The nanobody covered a largely helical surface of its target, a DUF4258 domain-containing protein from Cyanophyceae. The site combined a hydrophobic patch of leucine, phenylalanine and proline with charged and polar side chains on the surrounding helices, strands and loops.

Target sequence: MNQQPDYQVEKTALIKELSLLGIKHTPEKIVRIARQPDGKIVFLEEGNTEAGLQHILENHFDQFTDVGIEPHQIPDAVIAAVTQGRIVGYQGRKKTRLIYEVSFNSKIHYIAVTISNNGYIVGANPRTSP

Starting nanobody (VHH): EVQLVESGGGLVQPGGSLTLSCAASGFTGRFLWMAWYRQAPGKKRELVAGIYFVGLAYYMDSVKGRFTISRDNAKNSVYLQMNSLRAEDTAVYYCATESPDSGSYYSGGPPDLWGQGTLVTVSS

Predicted starting complex, target first:
């Protein structure tokens, strides 16, 4: 048994749980998956131009790097926000995108994230303030 | 076992060009992000260029317009075309990515899967 990845074991188990719960997902395209403190599974897929990681990168890549998140860390920052951060506000006219305050790389970041009811991470953008 | 193997380094005159290649083996999936770093003697390793699976590329300021990164997702390969080379580009160049076997979220440091490096020397 490989001891390296508690995350790889957890990832496999969480993907299986999504299937058992009947939650729509594409297992081979899940980039990050984790359980929120309240028990809800949230997941970021490779996505497309409308939602997911591709959408986040195409619209916000420079914004993330401008606040000091390295290019390769963007998926990690997003998942950290929604699993380890605290909600400090909301963004958007309908107030559907929650703003998370999170410590990432020893710095406080504010990341606004839209998560669907089933846990799919739809979009995210960094902010300089709550 | 996943391995990254770089090639294409060598000695070149200022103003010259080189193409670096990096091939991944031991893995049939798709790497999210593939990148080139470099380290000159006595310097910290620095990100030169990187590219996401969707083709979105990042370049450090000093190489913009001179270097072009590209990738072939079917081969899990990444390439760095280096043009208009300068003496300050002399360094060992490393291909890097997130290992598919990574056991933790990455925070603050470099990727966890690295090639052995290929030396680029720009000298008259």
């Amino acid at each position: 048994m490989n001891q390296q990845p508690d995350y790889q074991v957890e990832k496999t188990a969480l993907i299986k749980e999504l299937s058992l719960l009947g939650i729509k997902h594409t297992p081979e395209k899940i980039v990050r998956i984790a359980r929120q403190p309240d028990g809800k599974i949230v997941f970021l897929e490779e996505g497309n131009t409308e939602a997911g990681l591709q959408h986040i990168l195409e619209n916000h890549f420079d914004q993330f790097t401008d606040v000091g998140i390295e290019p390769h860390q963007i998926p990690d920052a997003v998942i950290a926000a929604v699993t380890q951060g605290r909600i400090v506000g909301y963004q958007g006219r309908k107030k559907t995108r929650l703003i998370y305050e999170v410590s990432f790389n020893s710095k406080i970041h504010y990341i606004a994230v839209t998560i669907s009811n089933n846990g799919y991470i739809v979009g995210a953008n960094p902010r300089t303030s709550p | 076992e996943v391995q990254l193997v770089e090639s294409g380094g060598g000695l070149v005159q200022p103003g010259g060009s080189l193409t670096l290649s990096c091939a991944a083996s031991g893995f049939t999936g798709r790497f999210l992000w593939m990148a080139w770093y470099r380290q000159a003697p006595g310097k910290k390793r620095e990100l030169v260029a990187g590219i996401y699976f969707v083709g979105l590329a990042y370049y450090m300021d000093s190489v913009k317009g001179r270097f072009t990164i590209s990738r072939d997702n079917a081969k899990n390969s990444v390439y760095l075309q280096m043009n208009s080379l300068r003496a300050e580009d002399t360094a060992v160049y490393y291909c890097a990515t997130e290992s598919p076997d990574s056991g933790s979220y990455y925070s603050g440091g470099p990727p966890d899967l690295w090639g052995q490096g290929t030396l680029v020397t720009v000298s008259s």

All structures and binding changes here came from computational assessment of predicted interfaces, not from measurement. Each candidate was made from the parent, the best design at that point. Residues are numbered sequentially along each chain, without an antibody scheme.

## Candidate 1: F53S and S107Y

F53S in CDR2 and S107Y in CDR3 were together predicted to improve binding. Binder F53 had rested against target E46 and L53, whereas serine hydrogen-bonded to E46, a carboxylate that plausibly suited a hydroxyl better than a phenyl ring. Binder S107 had lacked a steady partner, while tyrosine lay against target A80 and Q84 and hydrogen-bonded to the latter. Neither replacement could be credited alone, and both were carried forward.

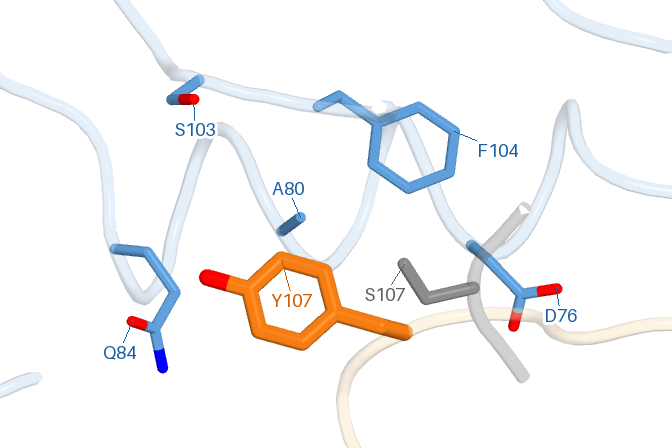
S107Y near target A80 and Q84, with the old binder laid onto the new pose, the old side chain gray, the new one orange and target residues blue. Only one of the repeated predictions is pictured each time, with dashes for its possible hydrogen bonds; the text goes by what most predictions agree on, which may be fewer bonds.

## Candidate 2: S53T

S53T in CDR2 gave a poorer predicted binder and was dropped. Threonine kept the hydrogen bond to target E46, but the neighboring binder Y52 lost its bond to the backbone of target H72. The added methyl group may have nudged the loop, though the contacts did not settle the cause.

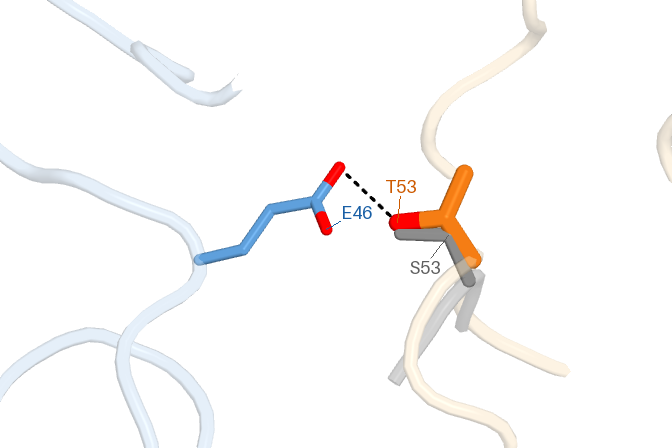
S53T beside target E46.

## Candidate 3: V54H and D101Y

With V54H in CDR2 and D101Y in CDR3, predicted binding was about unchanged. Histidine kept valine's contact with target Q54 and traded target E46 for L57, while either residue at binder position 101 only grazed target Q8. Binder Y52 lost some packing and its bond to target H72, without an evident net cost. The parent stayed.

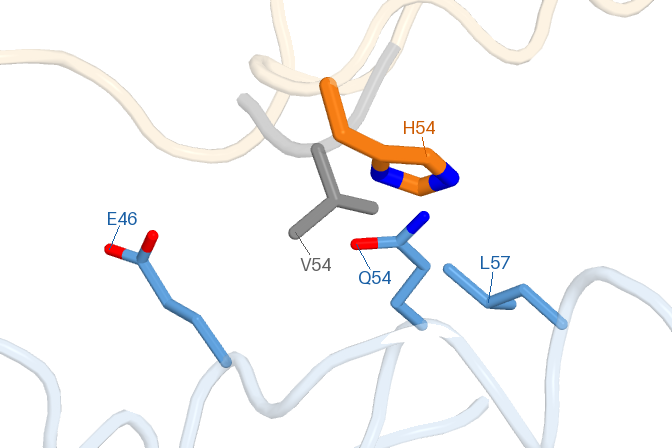
V54H among target E46, Q54 and L57.

## Candidate 4: Y107M

The predicted effect of Y107M in CDR3 was neutral, and it was not kept. Methionine gave up tyrosine's contacts with target A80 and Q84 and merely brushed target Q4 and N105. This suggested that the tyrosine contributed little, and indirectly that F53S had mattered more in candidate 1.

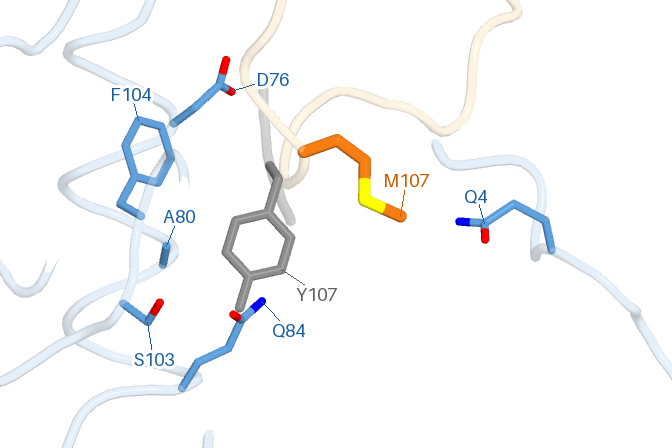
Y107M with target Q4, A80 and Q84.

## Candidate 5: Y58L and G109T

Combining Y58L in CDR2 with G109T in CDR3 was predicted to impair binding severely. Leucine still met target F61 and P71, and threonine preserved the backbone hydrogen bond to target H72. However, binder L56 lost target F61, and binder Y52 lost target P75 and its own bond to H72. Removing the broad ring may have loosened CDR2, or threonine may have strained a turn suited to glycine. Both replacements were discarded.

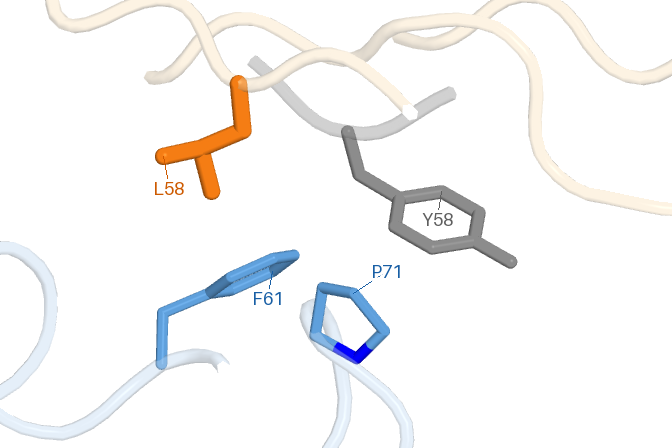
Y58L against target F61 and P71.

## Candidate 6: Y105G

Y105G in CDR3 made neither a better nor a poorer predicted binder, so the parent was retained. Tyrosine had lain across target Y7, E10, K11, I33 and A34, whereas glycine only skimmed target D76, I79, A80 and F104. Despite its extensive packing, the ring appeared dispensable, perhaps because the loop could settle elsewhere.

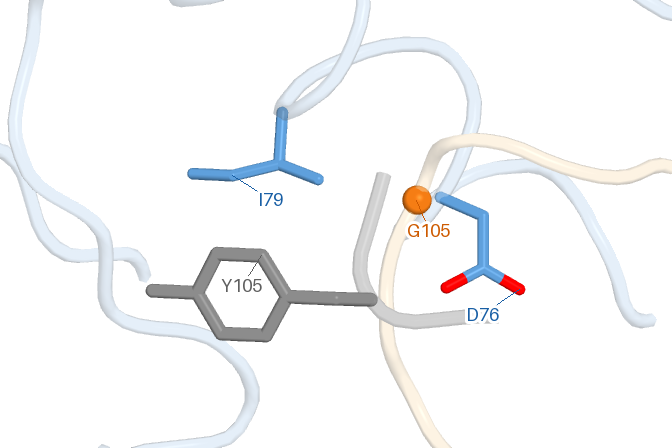
Y105G near target D76 and I79, with the old binder laid onto the new pose.

## Candidate 7: Y58D and Y105R

Y58D in CDR2 with Y105R in CDR3 had a negative predicted effect. Arginine held on to target Y7 and formed a salt bridge with target E10. Aspartate stayed against target F61 and P71, placing a charge where an aromatic ring had covered nonpolar surface. Since binder position 105 had tolerated glycine, Y58D was the likelier cause. Neither was kept.

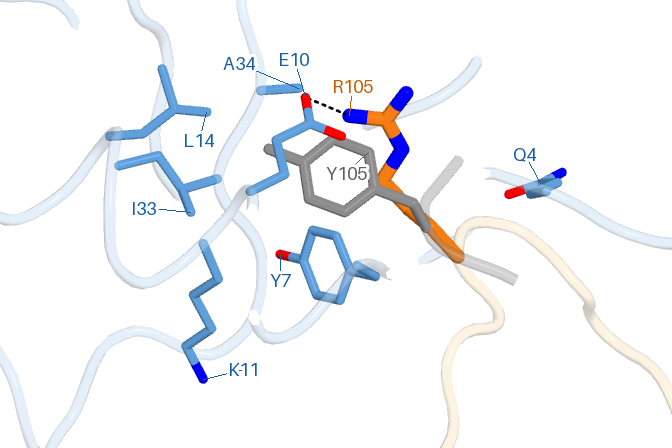
Y105R with target Y7, E10, K11, I33 and A34.

## Candidate 8: Y52W and Y105M

The pairing of Y52W in CDR2 and Y105M in CDR3 was predicted to destabilize the complex and was set aside. Binder Y52 had nestled among target L53, L57, P71, H72 and P75, hydrogen-bonding to the backbone of P71 and H72. The bulkier tryptophan touched target L57, F61 and P71 but made neither bond. Methionine found packing on target Y7, R32, A34 and I79, so the loss more probably arose at binder position 52.

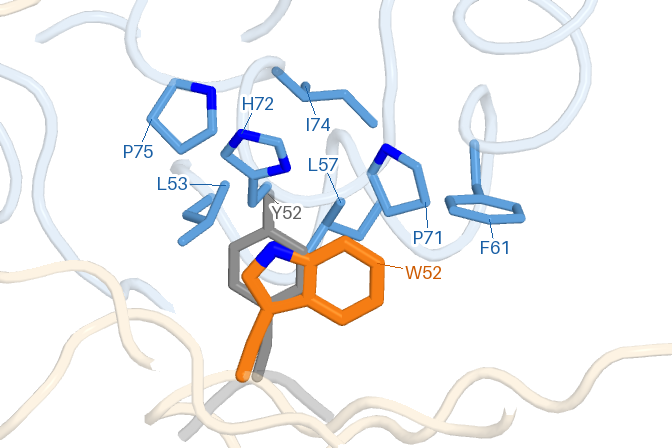
Y52W among target L53, L57, F61, P71, H72 and P75.

## Candidate 9: R30L and L56R

R30L in CDR1 and L56R in CDR2 left predicted binding level with the parent. Leucine gave up a salt bridge to target E46 but also removed a like charge from beside target K29. The new arginine still lay against target L57 and F61, adding a hydrogen bond to the L57 backbone and a salt bridge to target D62. Gains and losses may have cancelled, and the pair was not adopted.

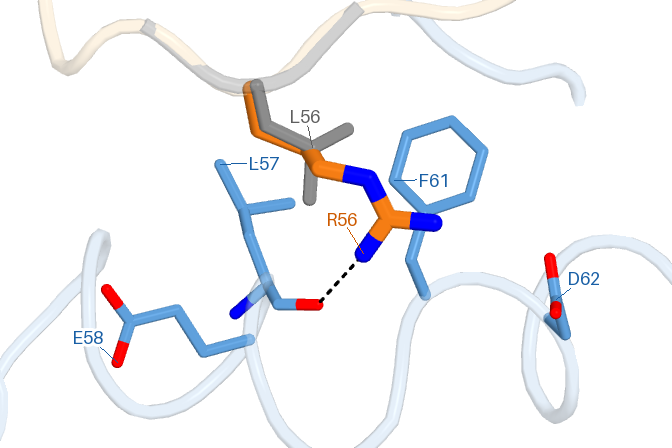
L56R beside target L57, E58, F61 and D62.

## Candidate 10: W33Y and Y58D

A much poorer predicted binder resulted from W33Y in CDR1 with Y58D in CDR2. The smaller ring at binder position 33 still met target P71 and H72. Aspartate again sat on target F61 and P71, this time close to the like charge of target D62, and binder S53 lost its bond to target E46. Shrinking both aromatic residues around target P71 probably weakened the hydrophobic core of the interface. The parent remained.

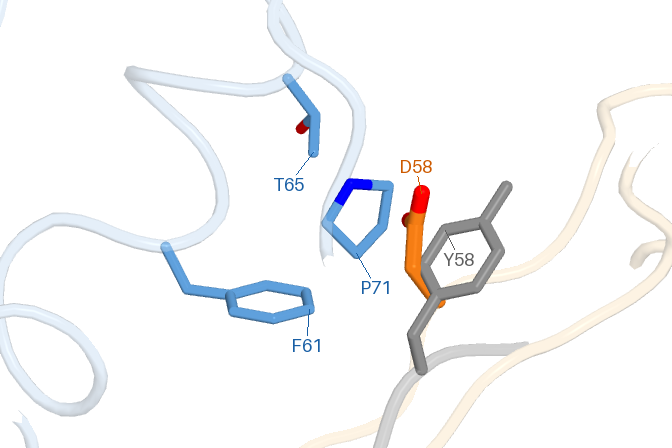
Y58D with target F61, T65 and P71.

## Candidate 11: Y52M and Y105L

Y52M in CDR2 plus Y105L in CDR3 was predicted to impair binding and went no further. Methionine kept only target L57 and H72 from tyrosine's pocket and had no hydroxyl for the backbone bonds. Leucine made just a glancing contact with target D76. Binder W33 and L47 both lost target P71, and new framework contacts with target E70 and H72 apparently did not compensate. As with tryptophan, the result pointed to a need for tyrosine at binder position 52.

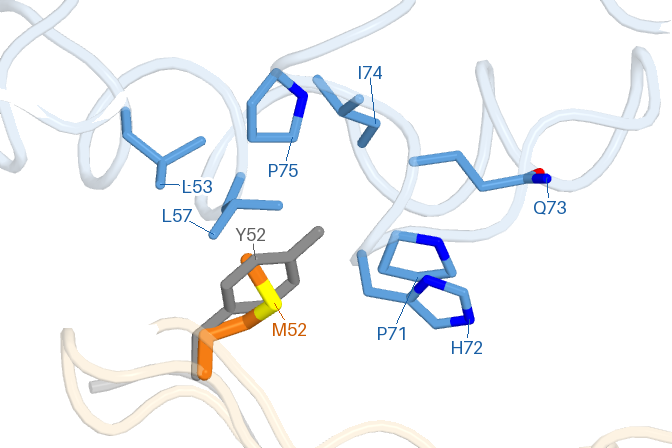
Y52M among target L53, L57, P71, H72 and P75.

## Candidate 12: S102L and Y106T

The CDR3 replacements S102L and Y106T had no appreciable predicted effect. Binder S102 had hardly reached target Y7, and leucine bonded to target Q8 through its backbone. Threonine lost tyrosine's contact with target T83 and found no stable substitute. This stretch of loop seemed tolerant of side-chain changes, and the parent was unchanged.

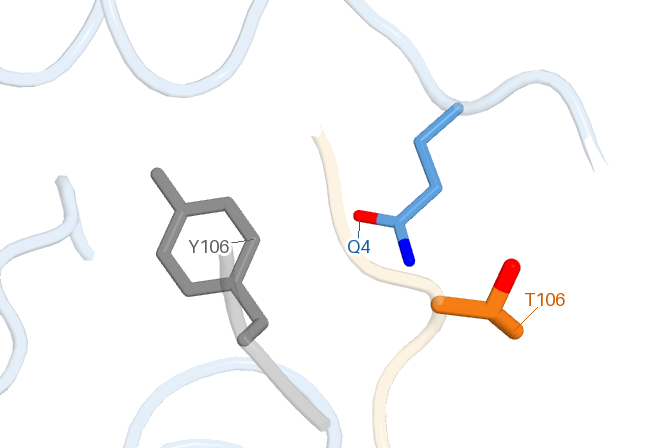
Y106T and target Q4, with the old binder laid onto the new pose.

## Candidate 13: L32N and Y58N

For L32N in CDR1 with Y58N in CDR2, the predicted effect was strongly negative. Binder L32 had spanned target V31 and P75, but asparagine reached only V31. Binder N58 remained on target F61 and P71. Both replacements put a polar amide against nonpolar surface, where shedding water probably cost more than the contact returned. Neither was retained.

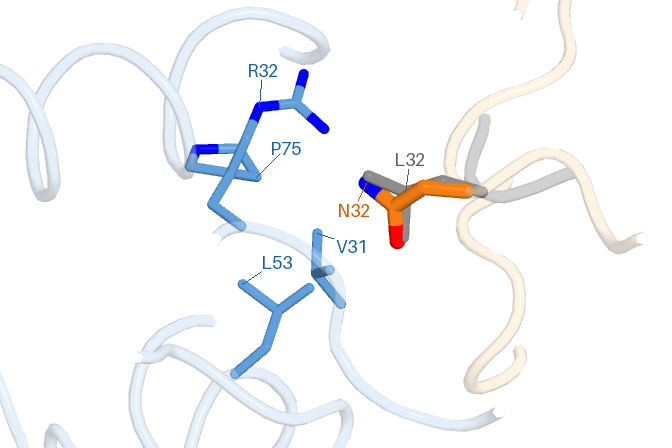
L32N near target V31, R32, L53 and P75.

## Candidate 14: E98L

E98L in CDR3 was predicted to stabilize the complex. Glutamate had formed a salt bridge with target R32 but also sat near the negative charge of target D76. Leucine only lightly touched target R32 and H72. Further along the loop, the backbone of binder P100 bonded to target R32, binder D101 gained a salt bridge with target K11, and binder Y105 reached target I79. Relief of repulsion and a resettled loop plausibly outweighed the lost ion pair. This candidate became the parent.

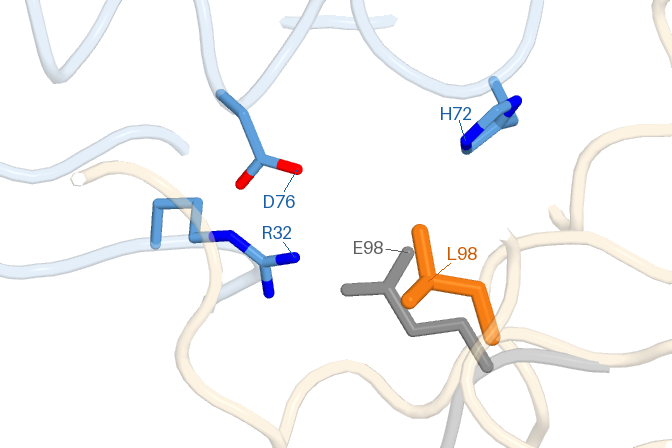
E98L with target R32, H72 and D76.

## Candidate 15: P100F and Y107S

P100F and Y107S, both in CDR3, produced a better predicted binder. Phenylalanine kept proline's backbone hydrogen bond to target K11 and, while losing the one to target R32, laid its ring against target I30, V31 and E46. Binder Y107 had no lasting contact in the parent, and the restored serine scarcely met target F104. The new aromatic packing was thus the likelier source of the gain. Both replacements passed into the new parent.

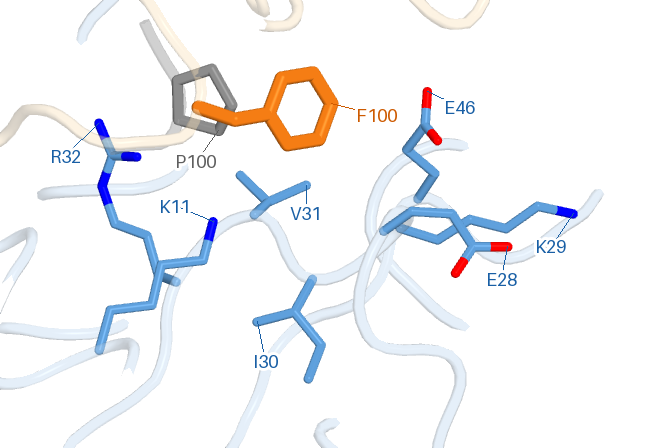
P100F among target K11, I30, V31, R32 and E46.

## Candidate 16: S99T and F100P

Making S99T and F100P in CDR3 was predicted to impair binding. Threonine lost serine's faint contact with target R32. Proline only grazed target Y7, K11, V31 and R32, without phenylalanine's packing or its backbone bond. This supported a role for the ring at binder position 100, although S99T could have contributed. The parent was kept.

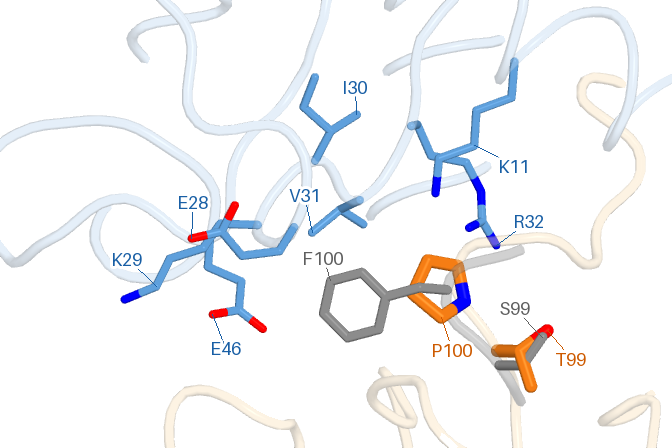
F100P and S99T with target K11, I30, V31, R32 and E46.

## Candidate 17: S53F and G108N

S53F in CDR2 together with G108N in CDR3 was predicted to destabilize the complex greatly. Phenylalanine leaned on target E46 in place of serine's hydrogen bond, while binder Y52 lost target H72 and binder F100 lost target I30. Asparagine turned glycine's slight contacts into hydrogen bonds with target Q73 and N105. A ring at binder position 53 may have crowded its neighbors, though losing glycine's flexibility could also have hurt. Both were rejected.

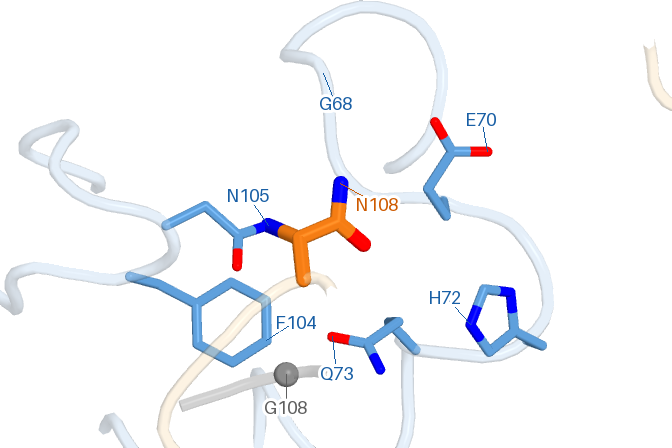
G108N near target H72, Q73, F104 and N105.

## The final design

Candidate 15 was the best overall and a far better predicted binder than the start. It differed from the start by F53S, E98L and P100F, since position 107 had returned to serine.

Final nanobody: EVQLVESGGGLVQPGGSLTLSCAASGFTGRFLWMAWYRQAPGKKRELVAGIYSVGLAYYMDSVKGRFTISRDNAKNSVYLQMNSLRAEDTAVYYCATLSFDSGSYYSGGPPDLWGQGTLVTVSS

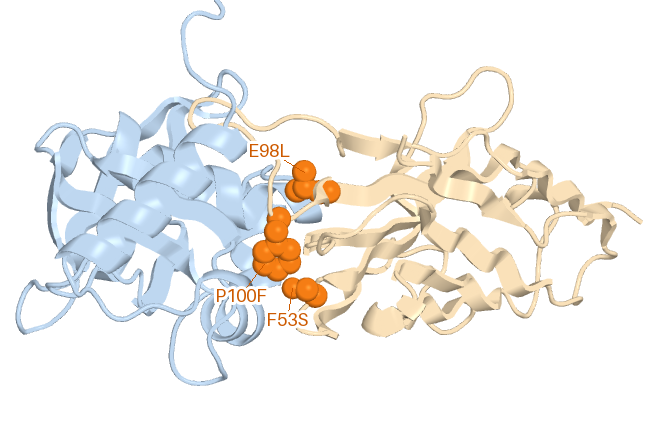
The whole final complex, with the target pale blue, the binder pale orange and the side chains that differ from the start as orange spheres.

## What the predictions favored

The predictions favored aromatic and aliphatic cover for the hydrophobic surface around target L57, F61, P71 and P75, supplied by binder L32, W33, Y52, L56 and Y58. Tyrosine at binder position 52 combined packing with hydrogen bonds to the target backbone. Every candidate that replaced Y52 or Y58 fared worse, although each also carried a second replacement.

Around that core, the favored binder had a small hydrogen-bonding serine at position 53 facing target E46, an uncharged leucine at 98 near target R32 and D76, and a phenylalanine at 100 against target I30 and V31. Binder positions 105 and 107 were permissive, even where their side chains looked well packed.

The predictions argued against threonine or phenylalanine at binder position 53, an acid at 98, and small polar or charged residues on the hydrophobic patch, particularly at 58.